Biochemist: The target is a DUF2695 domain-containing protein: MPPKEEKQQRRQLHKERAQKDKMEFLRNLPLAQQTITDLFDNLDSELEFNGCEHDYTLTDRFLALQEIKLTDQMIEWFQDNGGYCDCEILWNIEEKFE

The starting antibody Fv, numbered sequentially along each chain, is: VH: QVQLVQSGAEVKKPGSSVKVSCKASGGTLSSNPVSWVRQAPGQGLEWMGWIRARTGRTNYAQKFQGRVIITADESSNTAYMELNSLKSEDTAVYYCAKDPGSSLSTPGSDLSQVLAIWGQGTMVTVSS VL: DIVLTQTPLSLPVSLGDQASISCRSSQSLVHSGGNIYLHWYLQKPGQSPKLLIYKVSNRLSGVPDRFSGSGSGTDFTLKISRVEAEDLGVYFCSQLHGRPIWTFGAGTKLELK

Backbone model:
């Protein structure tokens, strides 16, 4: 196989793997996807005014308004995806939904 | 590879306004913020604000609150920064910058919250 | 507001020298999960800033291994083991911590003696 075609095939395999990983990620959400994206919008607004306490205070407040309890399973999911506090949930997790 | 291409240099009079564009290619503006940063001649970098193109939400540095308007048009994949009531001290190179975004399967997944991608800069000169 | 103080502001060197640049934060940048969003850029004359080191110590792909970053809490250092001509320019640190507000250090100009 010519070097140029070999490089192109490698790029296609990486693209296919990325798509598969995203599908798996979206299949394993601990909340409805719309609730999670609404959380991001809420955190974006709240962090400007309140800052981050480097915990889940703002996330917990948002979920409570939706009558949802912040569970240990949800926290595990946040941490598995790099969200150890309100600001990191917004900063590190939202981009995974693109 | 995402690239940010900015509009050309401008010469403005005091009291006028300037609007600089920043077009993304090779990727989308997405949920990751686009920041605007300026640099006066011989000076350091000064963050002006950012916008999330998906929601239109902005955050401005207090120094620029009331004078800067940052907007985005997702359909054209372009962000804009407008600075009003220009003064001579607003003479600077204006940059747009953003993080590259993460993919679940790319080595760059830990590059969130870093201004890794910068436009080429737009010189704005304010003189009478 | 978080202030980043860089020292020195000017660092004269000869090629082949070791160089060390400090960035001090007015408050700790450590998040509860251990992440620190402190980054280093090089800006050459007439160019945009270019990312070198992200999250304290991670070299961006393509950055030579003579660059290293270290630190935690409030004190951060960028080191260049053997300065080359292409390393000359102004180095900036930057941070994002609790509010969506980026701040930058004032810069350190690395220049020939």

Structural biologist: All structures and binding effects here are model predictions, with no experiment behind them.

Biochemist: What does heavy-chain G101→R do? This CDR-H3 glycine only grazes the target's E95.

Structural biologist: It is predicted to diminish binding sharply, so the starting design remains the baseline. The variant cannot be placed reliably on the target, which leaves no contacts to explain the loss.

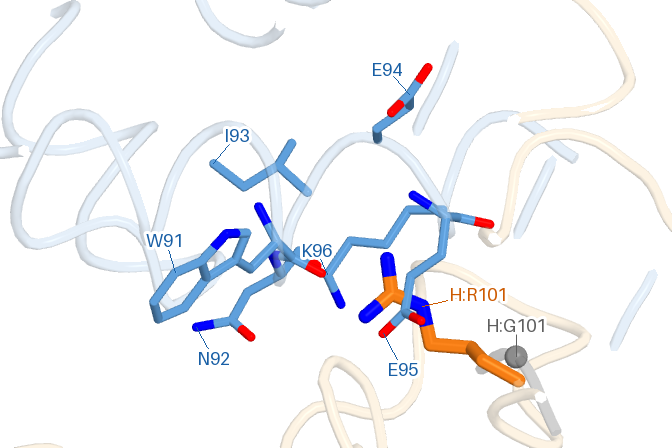
Heavy-chain G101→R overlaid on the earlier pose, with the old residue gray, the new one orange and target residues W91 to K96 blue. Each close-up shows one of several predicted models, with close polar atoms joined by dashes; the text goes by what most predictions agree on, which may be fewer bonds.

Biochemist: And heavy-chain S105→T, where the same loop brushes target D21?

Structural biologist: Predicted binding is essentially unchanged, and serine stays. Threonine rests against target A18, which apparently adds little.

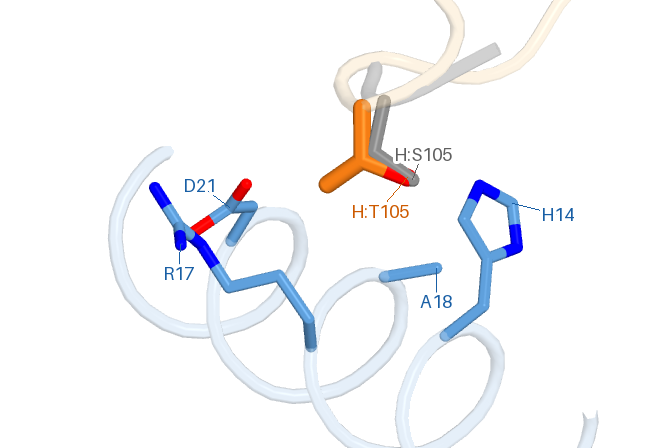
Heavy-chain S105→T near target H14, R17, A18 and D21.

Biochemist: In CDR-H1, heavy-chain N32 hydrogen-bonds to target E95. What about N32→G?

Structural biologist: It comes out ahead in the prediction and becomes the baseline. The glycine backbone bonds to target E98, while heavy-chain S30 releases E98 and heavy-chain R52 leaves target L90. Removing the side chain may let the backbone approach the glutamate.

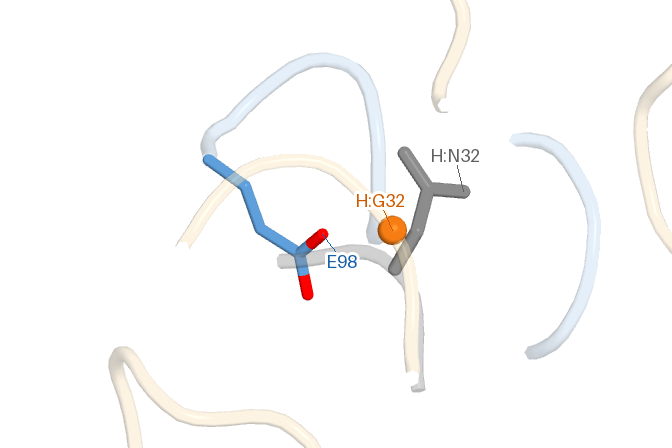
Heavy-chain N32→G beside target E98, with the old binder overlaid on the new pose.

Biochemist: Heavy-chain R54, in CDR-H2, now lies against target E98. How does R54→Y fare?

Structural biologist: By the model, it is less likely to bind. Tyrosine keeps that contact and light-chain S32 gains a hydrogen bond, but heavy-chain G32 and S112 lose theirs to target E98 and E95. Positive charge probably suits this acidic patch better.

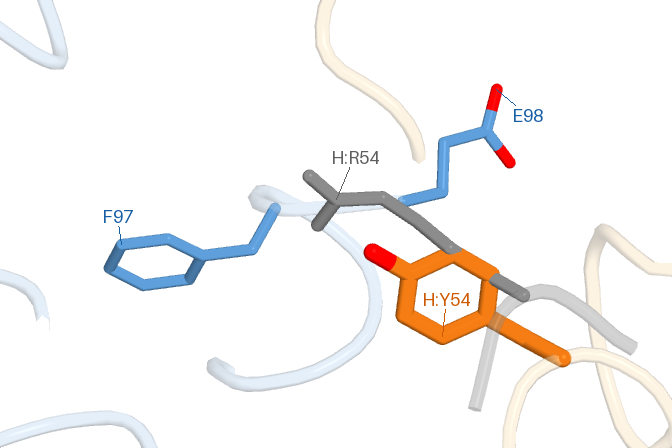
Heavy-chain R54→Y with target F97 and E98.

Biochemist: What about light-chain H31→R? That CDR-L1 histidine nestles against target H54, E88 and W91.

Structural biologist: The variant falls far behind in the prediction. Arginine forms a salt bridge with E88 and still touches W91, but loses H54. The compact ring's fit seems to matter more than added charge.

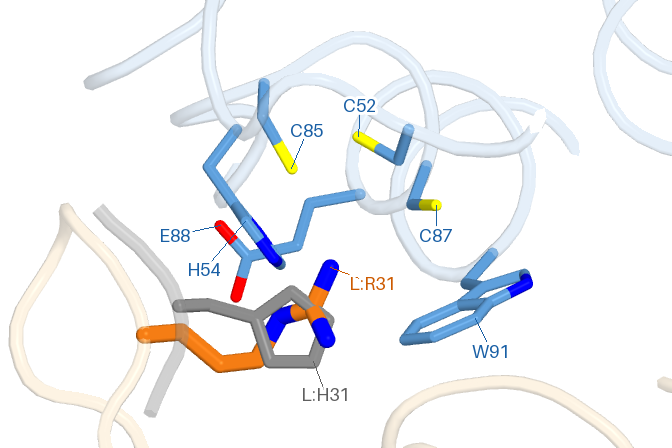
Light-chain H31→R among target H54, E88 and W91.

Biochemist: Heavy-chain L104, in CDR-H3, has no consistent partner in this baseline. What does L104→F do?

Structural biologist: It is predicted to boost binding and is carried forward. Phenylalanine settles against target D21, K22, F25 and K96. Its broad ring plausibly covers F25 and the lysines' hydrocarbon stems better than leucine can.

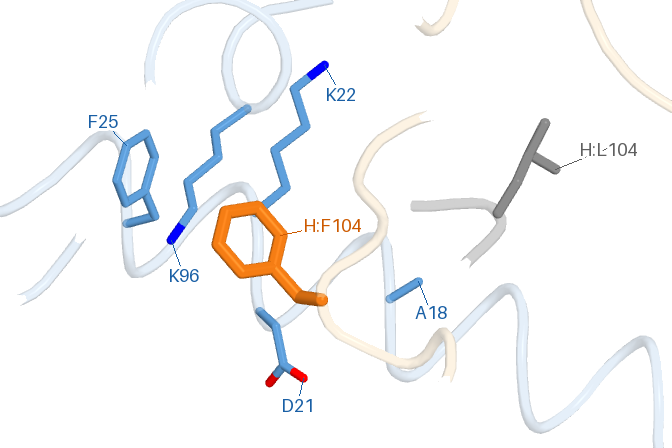
Heavy-chain L104→F near target D21, K22, F25 and K96, with the old binder overlaid on the new pose.

Biochemist: And heavy-chain F104→R, against those same residues?

Structural biologist: That comes out behind in the prediction, so phenylalanine stays. Arginine reaches K22, F25 and K96 but not D21, and heavy-chain S102 gains a bond to target E95. A positive charge among lysines is probably a poor substitute for the ring.

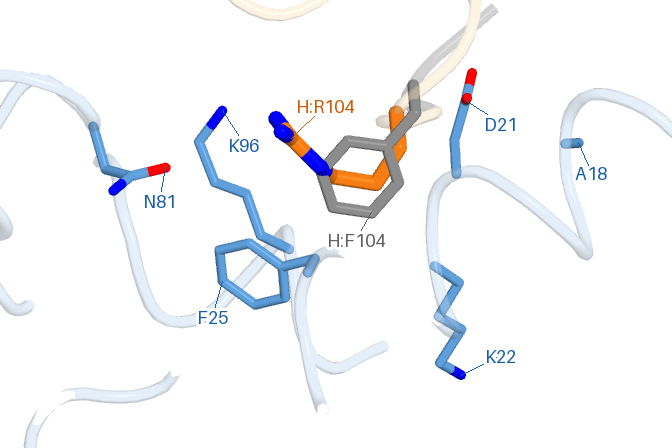
Heavy-chain F104→R with target D21, K22, F25 and K96.

Biochemist: Light-chain G33, in CDR-L1, skims target Y84. What happens with G33→N?

Structural biologist: The model makes it less likely to bind. Asparagine leans on Y84, while CDR-H1 bonding moves from target E98 to E95 and heavy-chain R52 loses its salt bridges to E94 and E98. Those distant losses may outweigh the local gain.

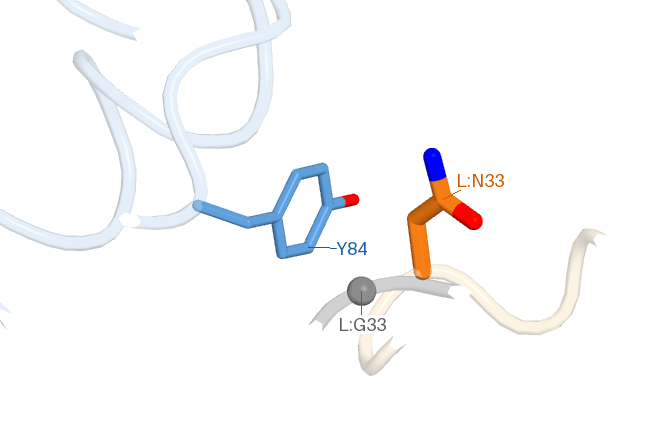
Light-chain G33→N beside target Y84.

Biochemist: Heavy-chain S105 now rests on target A18. How about S105→K?

Structural biologist: Predicted binding diminishes. Lysine gives up A18 and scarcely reaches target D21. Since threonine is tolerated, a small side chain may fit best beside this helix.

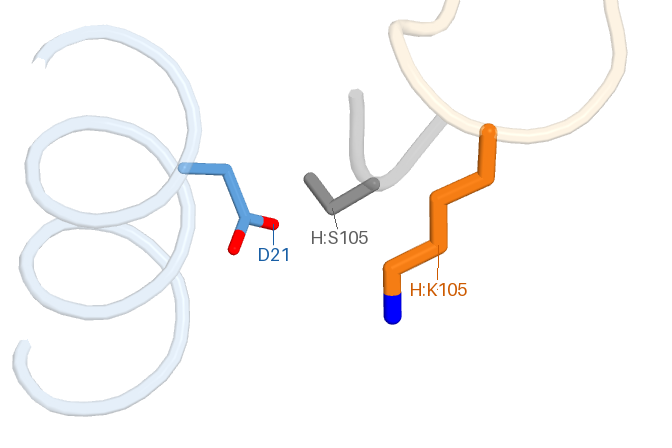
Heavy-chain S105→K near target D21, with the old binder overlaid on the new pose.

Biochemist: What of heavy-chain R52→V? This CDR-H2 arginine forms salt bridges with target E94 and E98.

Structural biologist: It trails the baseline in the prediction. The pose shifts, bringing valine and heavy-chain P33 and W50 against target W91. That nonpolar contact apparently cannot replace the charge pairing.

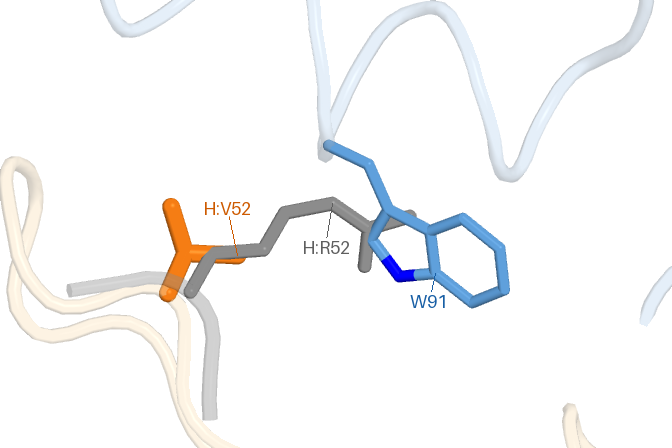
Heavy-chain R52→V near target W91, with the old binder overlaid on the new pose.

Biochemist: In the same loop, heavy-chain R57 pairs with target D41, D44 and E94. What does R57→F do?

Structural biologist: The variant is much less likely to bind, by the model. Phenylalanine touches D44 but cannot form salt bridges, and heavy-chain R52 switches from target E98 to D44. The acidic cluster has probably lost a key counter-charge.

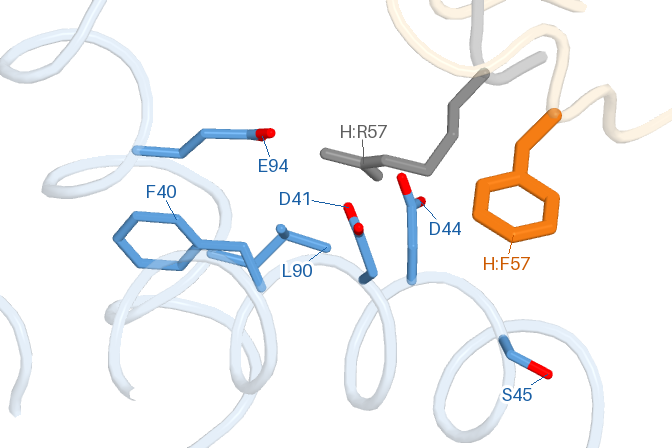
Heavy-chain R57→F with target D41, D44 and E94.

Biochemist: And heavy-chain R57→Y, facing those same acids?

Structural biologist: It too comes out far behind in the prediction. Tyrosine contacts target D44 and S45 and bonds to the D44 backbone. Both aromatic mutations remove the charge, and a hydroxyl seems unable to compensate.

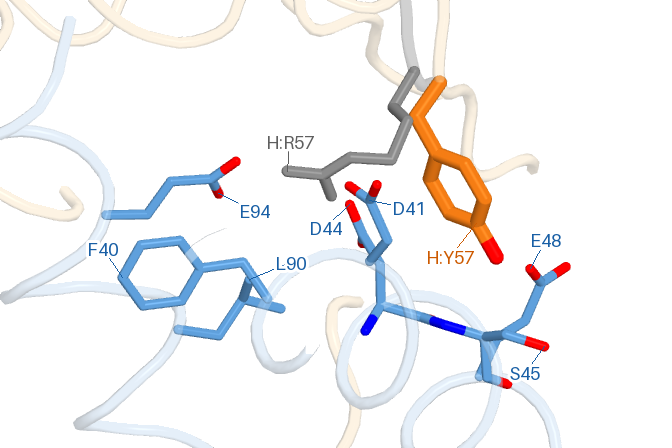
Heavy-chain R57→Y with target D41, D44, S45 and E94.

Biochemist: Light-chain G98, in CDR-L3, lightly touches several target residues, including C52, H54 and W91. What about G98→R?

Structural biologist: It is predicted to diminish binding. The arginine residue bonds to the C52 backbone, but light-chain H31 loses contact with target E88. Bulk here may disturb the neighboring fit.

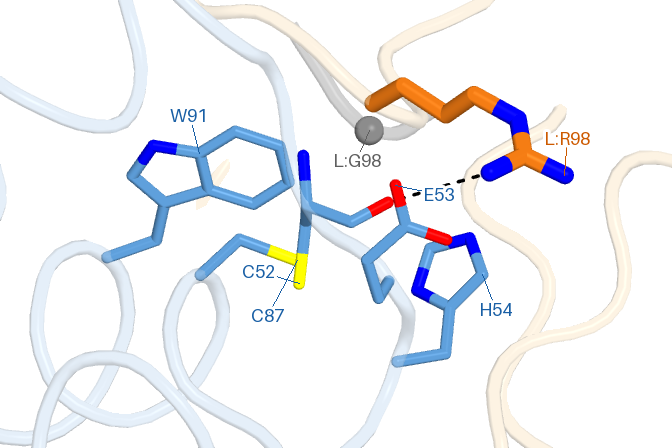
Light-chain G98→R among target C52, H54, C87 and W91.

Biochemist: How does heavy-chain S102→G fare? That CDR-H3 serine sits against target E95 and K96.

Structural biologist: Binding becomes less likely, by the model. Glycine makes a backbone hydrogen bond to E95, which probably does not repay the loss of serine's packing.

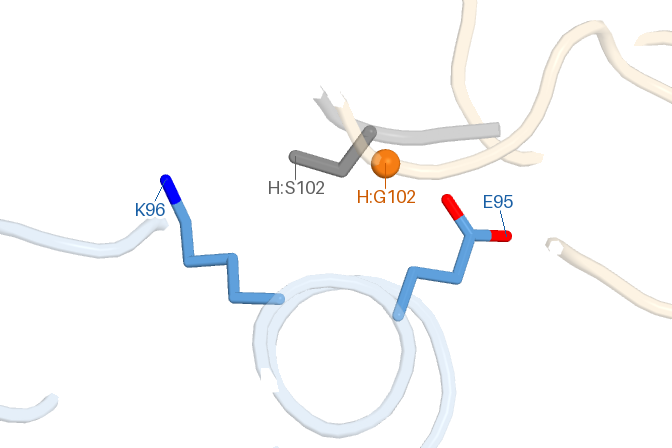
Heavy-chain S102→G beside target E95 and K96.

Biochemist: In CDR-L3, light-chain R99 bonds to the target backbone at E48 and F49 and touches G51. And R99→I?

Structural biologist: The prediction puts it behind. Isoleucine retains only a glancing contact with G51, presumably because it lacks arginine's reach and side-chain hydrogen-bond donors.

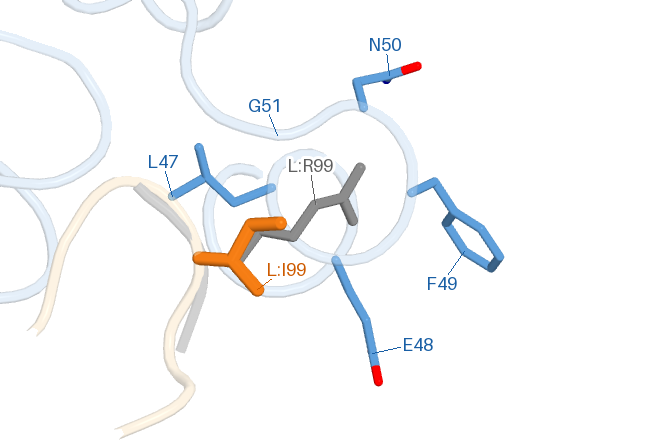
Light-chain R99→I along target L47 to G51.

Biochemist: Light-chain Y37, in CDR-L1, hydrogen-bonds to target E88 and N92. What does Y37→R do?

Structural biologist: It diminishes predicted binding. Arginine forms a salt bridge with E88 but drops N92, and heavy-chain R52 loses its bridges to target E94 and E98. Tyrosine may help hold the Fv in a favorable orientation.

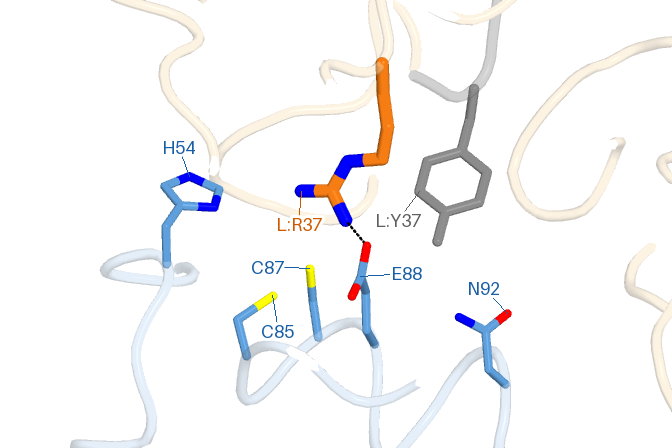
Light-chain Y37→R near target H54, E88 and N92.

Biochemist: And light-chain S32→G? This CDR-L1 serine bonds to the backbone of target Y84.

Structural biologist: It is more likely to bind, by the model, and becomes the baseline. Glycine only brushes target H54, Y84, C85 and E88. However, light-chain H31 gains a hydrogen bond to target H54, light-chain G98 one to W91, and light-chain R99 a salt bridge to D44. Some other light-chain contacts disappear, but the smaller residue may let the loops settle more favorably.

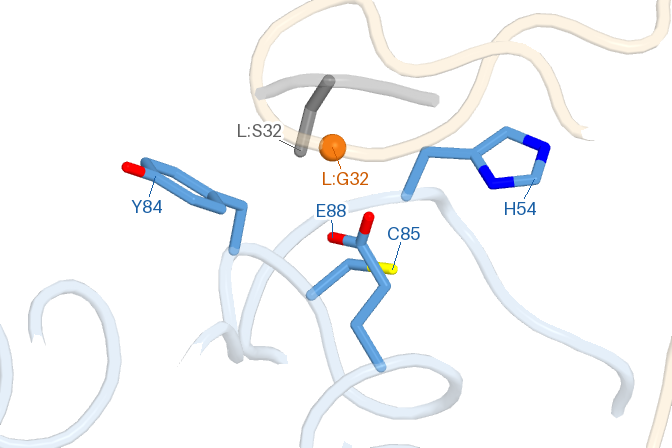
Light-chain S32→G with target H54, Y84, C85 and E88.

Biochemist: Which design is best overall?

Structural biologist: The one carrying heavy-chain N32→G + L104→F and light-chain S32→G. It comes out far ahead of the start in the prediction, though confidence in its interface is only moderate. Its sequence is: VH: QVQLVQSGAEVKKPGSSVKVSCKASGGTLSSGPVSWVRQAPGQGLEWMGWIRARTGRTNYAQKFQGRVIITADESSNTAYMELNSLKSEDTAVYYCAKDPGSSFSTPGSDLSQVLAIWGQGTMVTVSS VL: DIVLTQTPLSLPVSLGDQASISCRSSQSLVHGGGNIYLHWYLQKPGQSPKLLIYKVSNRLSGVPDRFSGSGSGTDFTLKISRVEAEDLGVYFCSQLHGRPIWTFGAGTKLELK

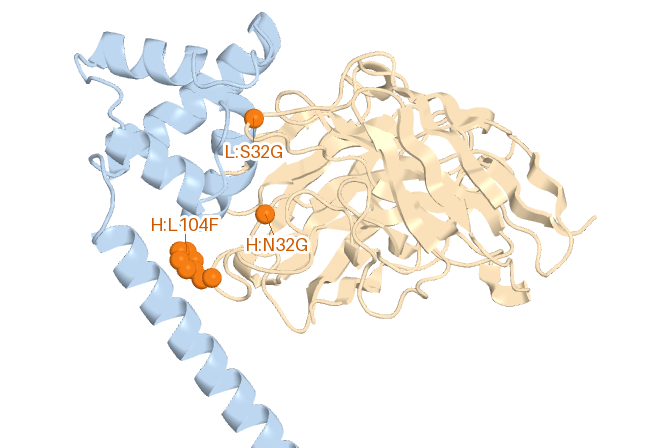
The final complex, with the target pale blue, the binder pale orange and the mutated positions as orange spheres.

Biochemist: So what does this target want from a binder?

Structural biologist: The predictions favor arginines at heavy-chain 52, 54 and especially 57, facing the target's acidic D41, D44, E94 and E98, and another at light-chain 99, near D44 and E48. They also favor rings: heavy-chain F104 against target F25 and the nearby lysines, and light-chain H31 and Y37 around target H54, E88 and W91.

Small residues are preferred elsewhere, with glycine at position 32 of both chains, heavy-chain 101 and light-chain 33 and 98, serine at heavy-chain 102, and serine or threonine at heavy-chain 105. The predictions argue against trading the established arginines for uncharged residues, and against adding positive charge indiscriminately. Acidic as this surface is, every newly introduced arginine or lysine diminishes predicted binding.